Reading a Minibinder Interface on a Cupin-Family Protein, Swap by Swap

The target is a mannose-6-phosphate isomerase-like protein of the cupin superfamily, from Actinomycetota. The binder is an 89-residue helical minibinder. Structures and binding effects alike are computed here, not measured; however plausible they look, they remain predictions.

Target sequence: MSRTAAPLSLSALVELVQDLAADPSTWAPRLERHPDRRWWTRLAGDDTVDVWLITWPGGGSTDLHDHGSSSAAFTVVEGVLEEVRPEPSGGLEAADLREGQVQWVAPGVVHDVRNATSTPAASIHAYSPPLEQMTYYRRAPGGLEPAYTITGDEPEQAW
Starting binder sequence: MERWRDLSPEEKRELIERLADTLDDEDERRELLGSLDDPLALARNVYHILWMKNNFLDPGMSPAERDLLYDAVAEMYREWIAELRAASR

The two are predicted to dock like this:
Amino acid sequence: MSRTAAPLSLSALVELVQDLAADPSTWAPRLERHPDRRWWTRLAGDDTVDVWLITWPGGGSTDLHDHGSSSAAFTVVEGVLEEVRPEPSGGLEAADLREGQVQWVAPGVVHDVRNATSTPAASIHAYSPPLEQMTYYRRAPGGLEPAYTITGDEPEQAW
Amino acid sequence: MERWRDLSPEEKRELIERLADTLDDEDERRELLGSLDDPLALARNVYHILWMKNNFLDPGMSPAERDLLYDAVAEMYREWIAELRAASR
Repeated sequence: MSRTAAPLSLSALVELVQDLAADPSTWAPRLERHPDRRWWTRLAGDDTVDVWLITWPGGGSTDLHDHGSSSAAFTVVEGVLEEVRPEPSGGLEAADLREGQVQWVAPGVVHDVRNATSTPAASIHAYSPPLEQMTYYRRAPGGLEPAYTITGDEPEQAW
Repeated sequence: MERWRDLSPEEKRELIERLADTLDDEDERRELLGSLDDPLALARNVYHILWMKNNFLDPGMSPAERDLLYDAVAEMYREWIAELRAASR
């Protein structure tokens, strides 16, 4: 059933992950690094927002996906992540996020996030409303096409 | 109504002018304002500014104003993504 309270705005999600990142006591004791796979744990959550800590081995990635109807914000607390987004010309645009930088992801926006380095990375992600589904995409001649949809509230599980 | 698509053309222009006022670089300000009549160029300019400035809160832009700008870019990207998905069929 839908909540009576509205989901958090993107600006609120951005501020939330910035505040959490700025206080390592909220996440550093929970951090686990795994050399062979992405790892995640829920830091906080309620009916309005879910907050996750995610670690990324060197070379780890999510592939192109969206977050369904949820908004997202994420920030890097260790290392560097690369975010890739489709752009209107039909290409892909990439940008690095370093410690202290925050990215926003509106509902329906498709992106790929990866650790393109050989050193571990970690990030804090917030979703509002909590994730319900993610659709994954593959590139095809002339565009993007949906490949499959995963239902659930956890971050990307592939790898 | 808190969405970009619900703003009048005048309200959209005023919001973009306030964003432009946060920029120190005269050329960047001129580029943003010059894109008002080209939705694609506007979306690219706003996205670039928000991505580049996301680590610094500007006291001249409220959270509500930033949310409207986020929504503007997201709406344009959703339209582009929908076009890309239709083209791949």

Two binder helices, the third and fourth, and the loop between them meet the target. On helix 3, Y47 and W51 lie over the target's strands, near R85, A95, Q103 and W104. In the loop, N54 and N55 hydrogen-bond to the backbone of target V102. Helix 4 makes a longer track: D67 hydrogen-bonds to target S9 and S11, Y70 sits against L10, S11 and W104, W80 and I81 meet P86, P88 and V110, and binder R85 reaches target Y137. Each step below changes the current lead, which at first is this starting design.

Step 1 is the swap Y77I, on helix 4. Y77 makes only slight contact with target P86, P88 and V109. The prediction shows no real difference, so Y77 stays in the current lead. I77 rests against V109, while S88 elsewhere on the helix loses its hydrogen bond to the backbone of L144. A likely reading is that one greasy side chain replaces another at a lightly used spot.

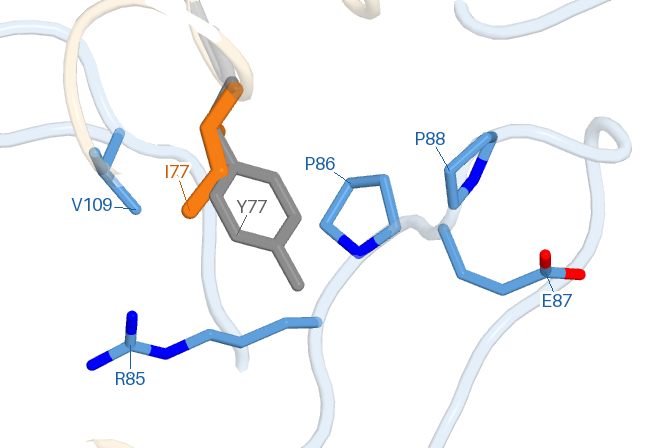
Y77I near target residues R85, P86, E87, P88 and V109, with the old side chain in gray, the new one in orange and the target in blue. Here and below, any dashes link polar atoms that lie close in one sampled model; the text goes by what most predictions agree on, which may be fewer bonds.

Step 2 is A86Y, near the end of helix 4. A86 has no lasting contact with the target. With the swap, the design comes out ahead in the prediction, and Y86 is carried forward. Yet Y86 does not settle on the target either. Elsewhere, the backbone of L50 gains a hydrogen bond to W104, while S88 loses its bond to L144. These contacts do not explain the gain.

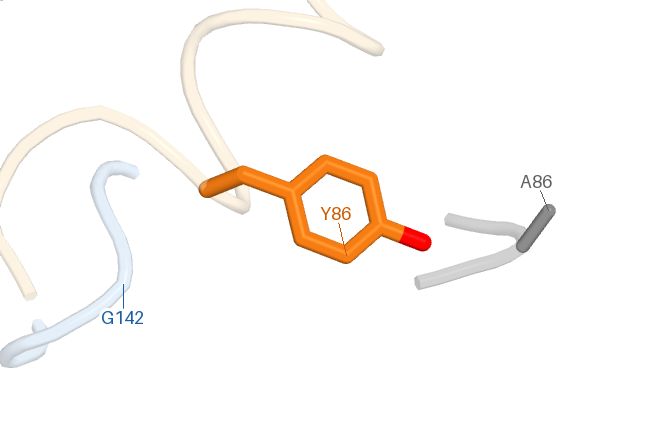
A86Y near target residue G142, with the old binder laid onto the new pose.

Step 3 swaps P63 for serine, P63S, at the start of helix 4, where the proline just grazes target S11. Predicted binding is essentially unchanged, and the current lead keeps P63. S63 makes equally light contact with S11 and E15. The small polar side chain probably adds too little contact to matter.

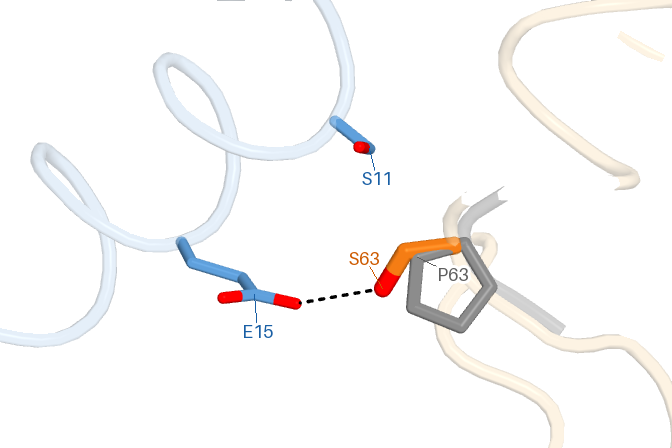
P63S near target residues S11 and E15.

Step 4 is W51R, in helix 3. W51 hydrogen-bonds to target E83 and covers a broad patch: R85, E93, A94, A95 and Q103. The arginine version is predicted to bind better, and R51 joins the current lead. The binder shifts on the target, and R51 now hydrogen-bonds to the backbone of D96, while Y47 gains a hydrogen bond to Q103. The new side chain touches less than the old one, so contacts alone do not account for the result; a positive charge near acidic E83 and E93 may help.

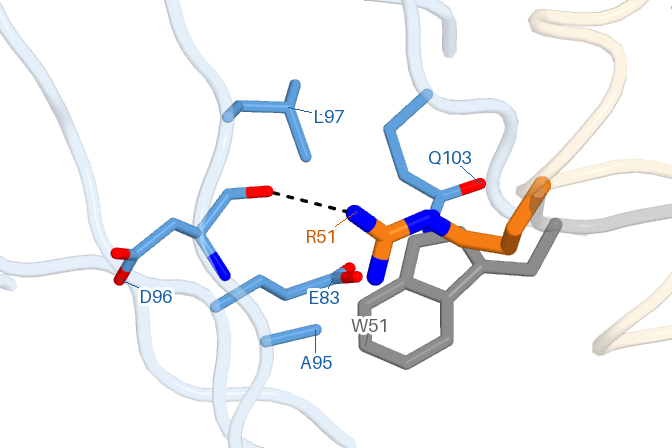
W51R near target residues E83, A95, D96, L97 and Q103, with the old binder laid onto the new pose.

Step 5 is R44V, also on helix 3, where R44 lies against target P88. Predicted binding is weaker, so R44 stays. V44 still touches P88, but the binder shifts: Y47 loses its contacts with Q103 and W104, and R51 moves close to target R85, which carries the same charge. Those changes at neighboring positions, more than anything at 44 itself, may account for the loss.

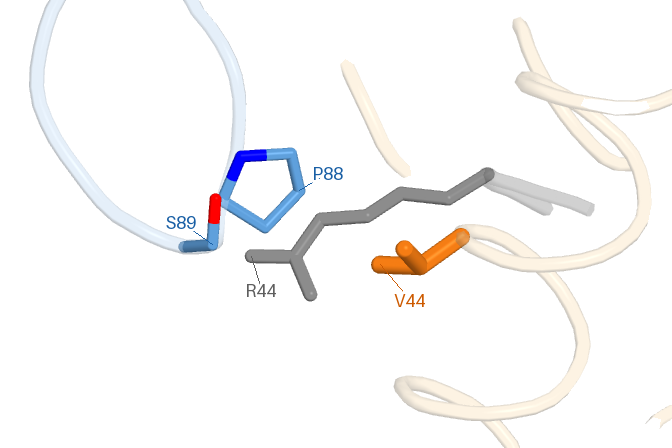
R44V near target residues P88 and S89.

Step 6 is D67T, on helix 4. D67 hydrogen-bonds to the side chains of target S9 and S11 and to the backbone of S11, and also rests against S11. The swap is predicted to bind far worse, and D67 is kept. T67 only skims S9 and S11, and the hydrogen bonds are gone. Threonine is shorter and lacks aspartate's charged group, which probably leaves the two serines without a good partner.

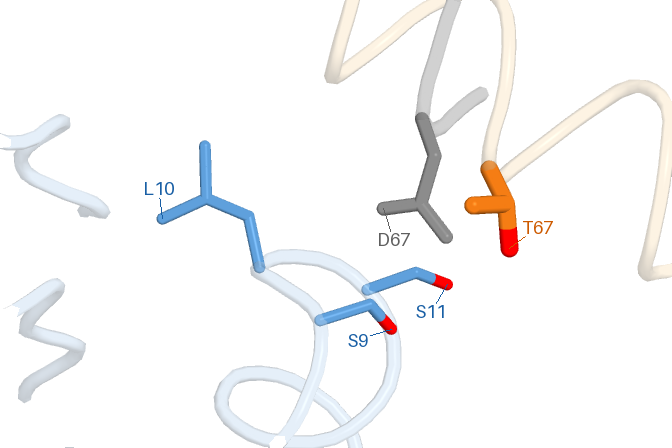
D67T near target residues S9, L10 and S11.

Step 7 turns to the loop with N54P. N54 hydrogen-bonds to the backbone of target G100 and V102 and sits against Q101. The proline version comes out behind in the prediction, leaving N54 in place. P54 still lies against Q101 but makes neither hydrogen bond, and the binder shifts enough for Y47 to lose Q103 and W104. Proline's side chain has no polar group to replace the lost bonds, a likely part of the cost.

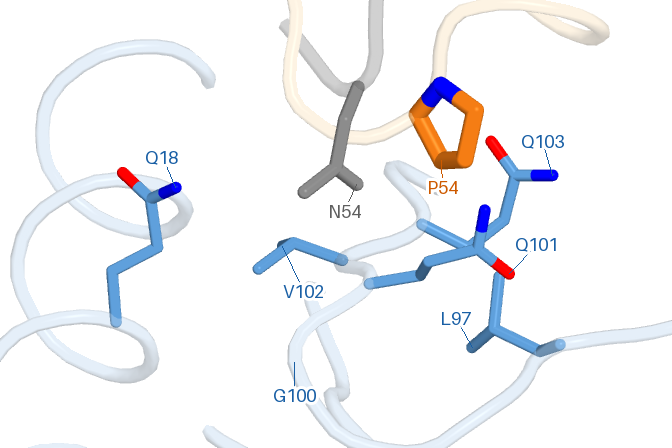
N54P near target residues Q18, L97, G100, Q101, V102 and Q103.

Step 8 is N55V, one residue along the loop. N55 hydrogen-bonds to the backbone of V102 and nestles among target V14, V102 and W104. Here the predicted loss is large, and the current lead retains N55. V55 holds no lasting contact with the target, and neighboring N54 also loses its bond to V102. Valine's side chain cannot hydrogen-bond, which probably explains much of the damage.

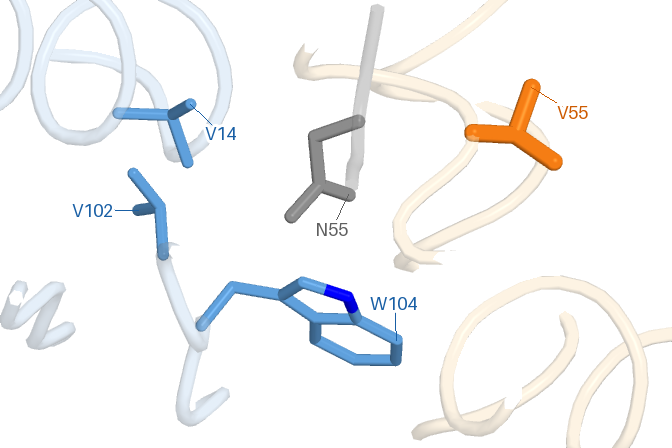
N55V near target residues V14, V102 and W104.

Step 9 returns to position 54 with N54Q. As before, N54 bonds to the backbone of G100 and V102 and touches Q101. Predicted binding is stronger, and Q54 becomes part of the current lead. Q54 keeps Q101 and the bond to V102 but gives up the one to G100. The binder shifts, and R51 now hydrogen-bonds to the backbone of E83. Glutamine has the same amide group as asparagine on a longer side chain, which may let it hold V102 in the new position.

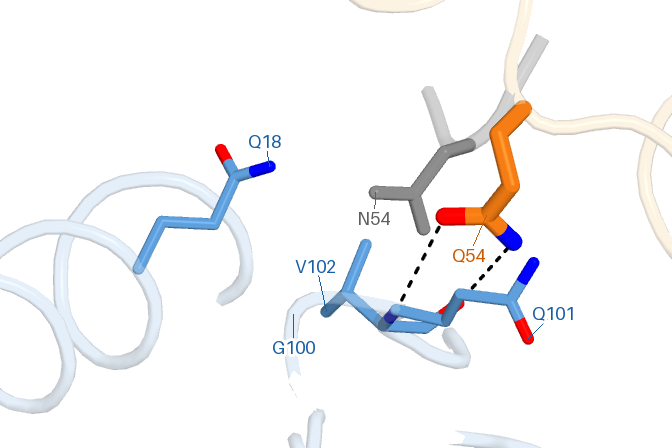
N54Q near target residues Q18, G100, Q101 and V102.

Step 10 is Y70F, on helix 4, which removes a single hydroxyl group. Y70 lies against target L10, S11 and W104. The design is predicted to bind far worse, so Y70 remains. F70 keeps L10 and W104 but loses S11. Farther off, Y47 and the backbone of L50 lose their contacts with W104, and the backbone of R51 loses its hydrogen bond to Q103. That wider loosening along helix 3 may matter more than the missing touch on S11.

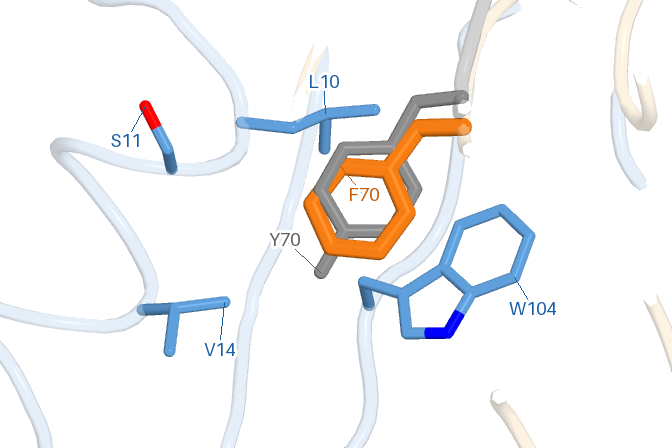
Y70F near target residues L10, S11, V14 and W104.

Step 11 is I81K, on helix 4. In the current lead, I81 has only a light touch on target L144. The lysine version is predicted to bind worse, and I81 stays. This is despite a rich set of new contacts: K81 forms a salt bridge with target D66, hydrogen-bonds to Y137 and to the backbone of G108, and lies along V110. The binder also shifts, and R51 loses its salt bridge and hydrogen bond to E83. That loss may offset the gains, though the contacts do not settle the matter.

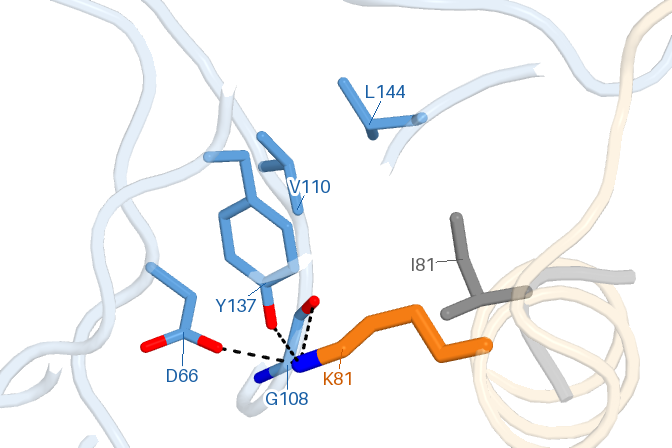
I81K near target residues D66, G108, V110, Y137 and L144.

Step 12 makes two swaps together, Y70F and R85V, both on helix 4. Y70 touches L10, S11 and W104, as before; binder R85 hydrogen-bonds to target Y137 and rests against it. The pair comes out ahead in the prediction, and both swaps enter the current lead. F70 again keeps L10 and W104 without S11, while V85 moves onto P146. Since Y70F alone fares far worse on this same background, adding R85V appears to make the difference, perhaps because greasy valine suits P146. R85V has not been tried without F70.

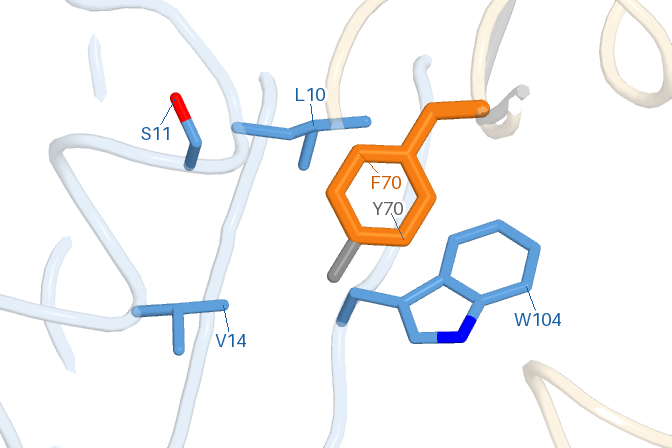
Y70F near target residues L10, S11, V14 and W104.

Step 13 also pairs two swaps, L36I on helix 2 and Q54R in the loop. L36 has no lasting contact with the target; Q54 touches Q101 and hydrogen-bonds to the backbone of V102. Together they are predicted to bind far worse, and neither is kept. I36 also stays clear of the target, while R54 only brushes G100 and Q101 and loses the bond to V102. That lost bond is a plausible cause, but the two swaps are not separated.

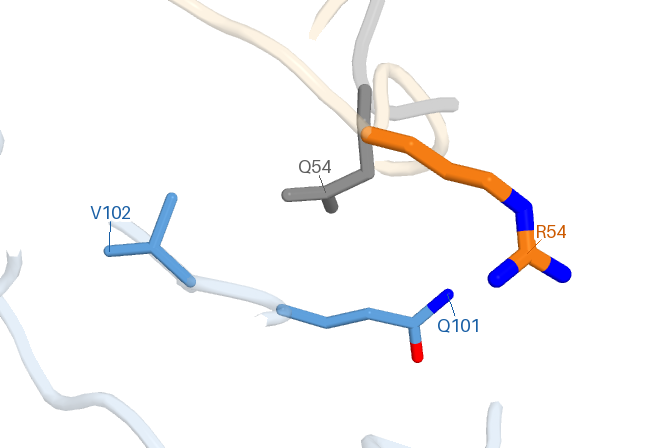
Q54R near target residues Q101 and V102.

Step 14 combines Y47T, on helix 3, with A74Q, on helix 4. Y47 hydrogen-bonds to target R85 and lies against W104; A74 only grazes A106. Predicted binding falls sharply, and the current lead keeps Y47 and A74. T47 has no lasting contact with the target, whereas Q74 rests against A106. Threonine has no aromatic ring to cover W104, a likely contributor, though the share of each swap is unknown.

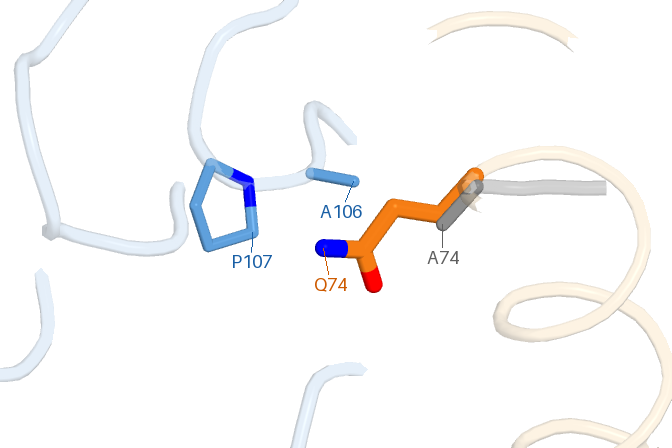
A74Q near target residues A106 and P107.

Step 15 is R51T. By now R51 is a hub: it forms salt bridges with target E83 and E93, hydrogen-bonds to their backbones and lies against target R85, despite the like charge, and its own backbone bonds to Q103. The threonine version is predicted to bind far worse, so R51 stays. T51 keeps only a contact with Q103, and Y47 loses W104. Short, uncharged threonine cannot form salt bridges with the two glutamates, which probably costs the most.

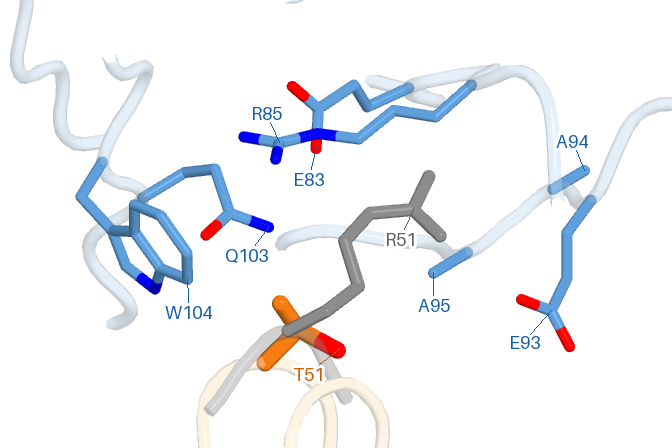
R51T near target residues E83, R85, E93, A94, A95, Q103 and W104.

Step 16 is F56W, in the loop, where F56 lies against target W104. The tryptophan version is predicted to bind better and becomes the current lead. W56 covers V14 and V102 as well as W104, while R51 gives up its salt bridge with E93 but keeps the one with E83. The larger aromatic surface probably suits this greasy patch.

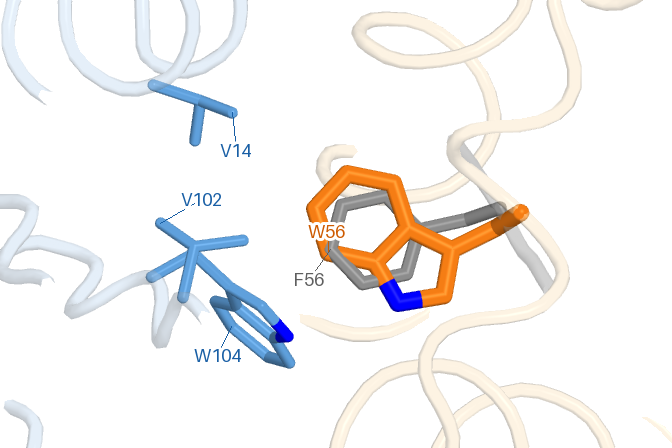
F56W near target residues V14, V102 and W104.

The best design overall is therefore the one from step 16. It carries A86Y, W51R, N54Q, Y70F, R85V and F56W, and is predicted to bind far better than the starting design.

Final binder sequence: MERWRDLSPEEKRELIERLADTLDDEDERRELLGSLDDPLALARNVYHILRMKQNWLDPGMSPAERDLLFDAVAEMYREWIAELVYASR

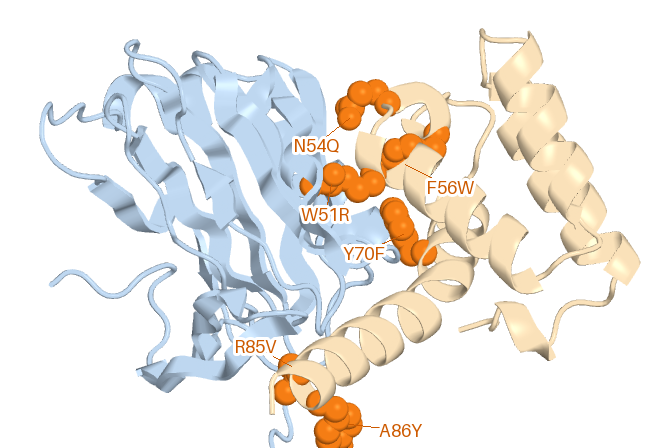
The whole final complex, with the target in pale blue, the binder in pale orange and the side chains that differ from the start as orange spheres.

What does this target want from a binder? The predictions favor a positively charged, long side chain at 51, beside E83 and E93; arginine comes out ahead of both tryptophan and threonine. In the loop, they favor an amide side chain at 54 that holds the backbone of V102, with glutamine ahead of asparagine. Proline there loses the bond and fares worse, as does arginine, though that swap came with another. Asparagine at 55 does a similar job and should not give way to valine. At 56, a broad aromatic side chain suits V14, V102 and W104.

On helix 4, aspartate at 67 serves S9 and S11, and threonine is a poor substitute. Positions 70 and 85 are best considered together: phenylalanine at 70 is favored only alongside valine at 85. At 81, the predictions favor greasy isoleucine over lysine, a caution that added polar contacts need not mean better predicted binding. Arginine at 44 is preferred to valine, and tyrosine at 47 looks worth keeping, though its only test was a paired one. Positions 63 and 77 tolerate the swaps tried, while tyrosine at 86 helps for reasons the contacts do not show.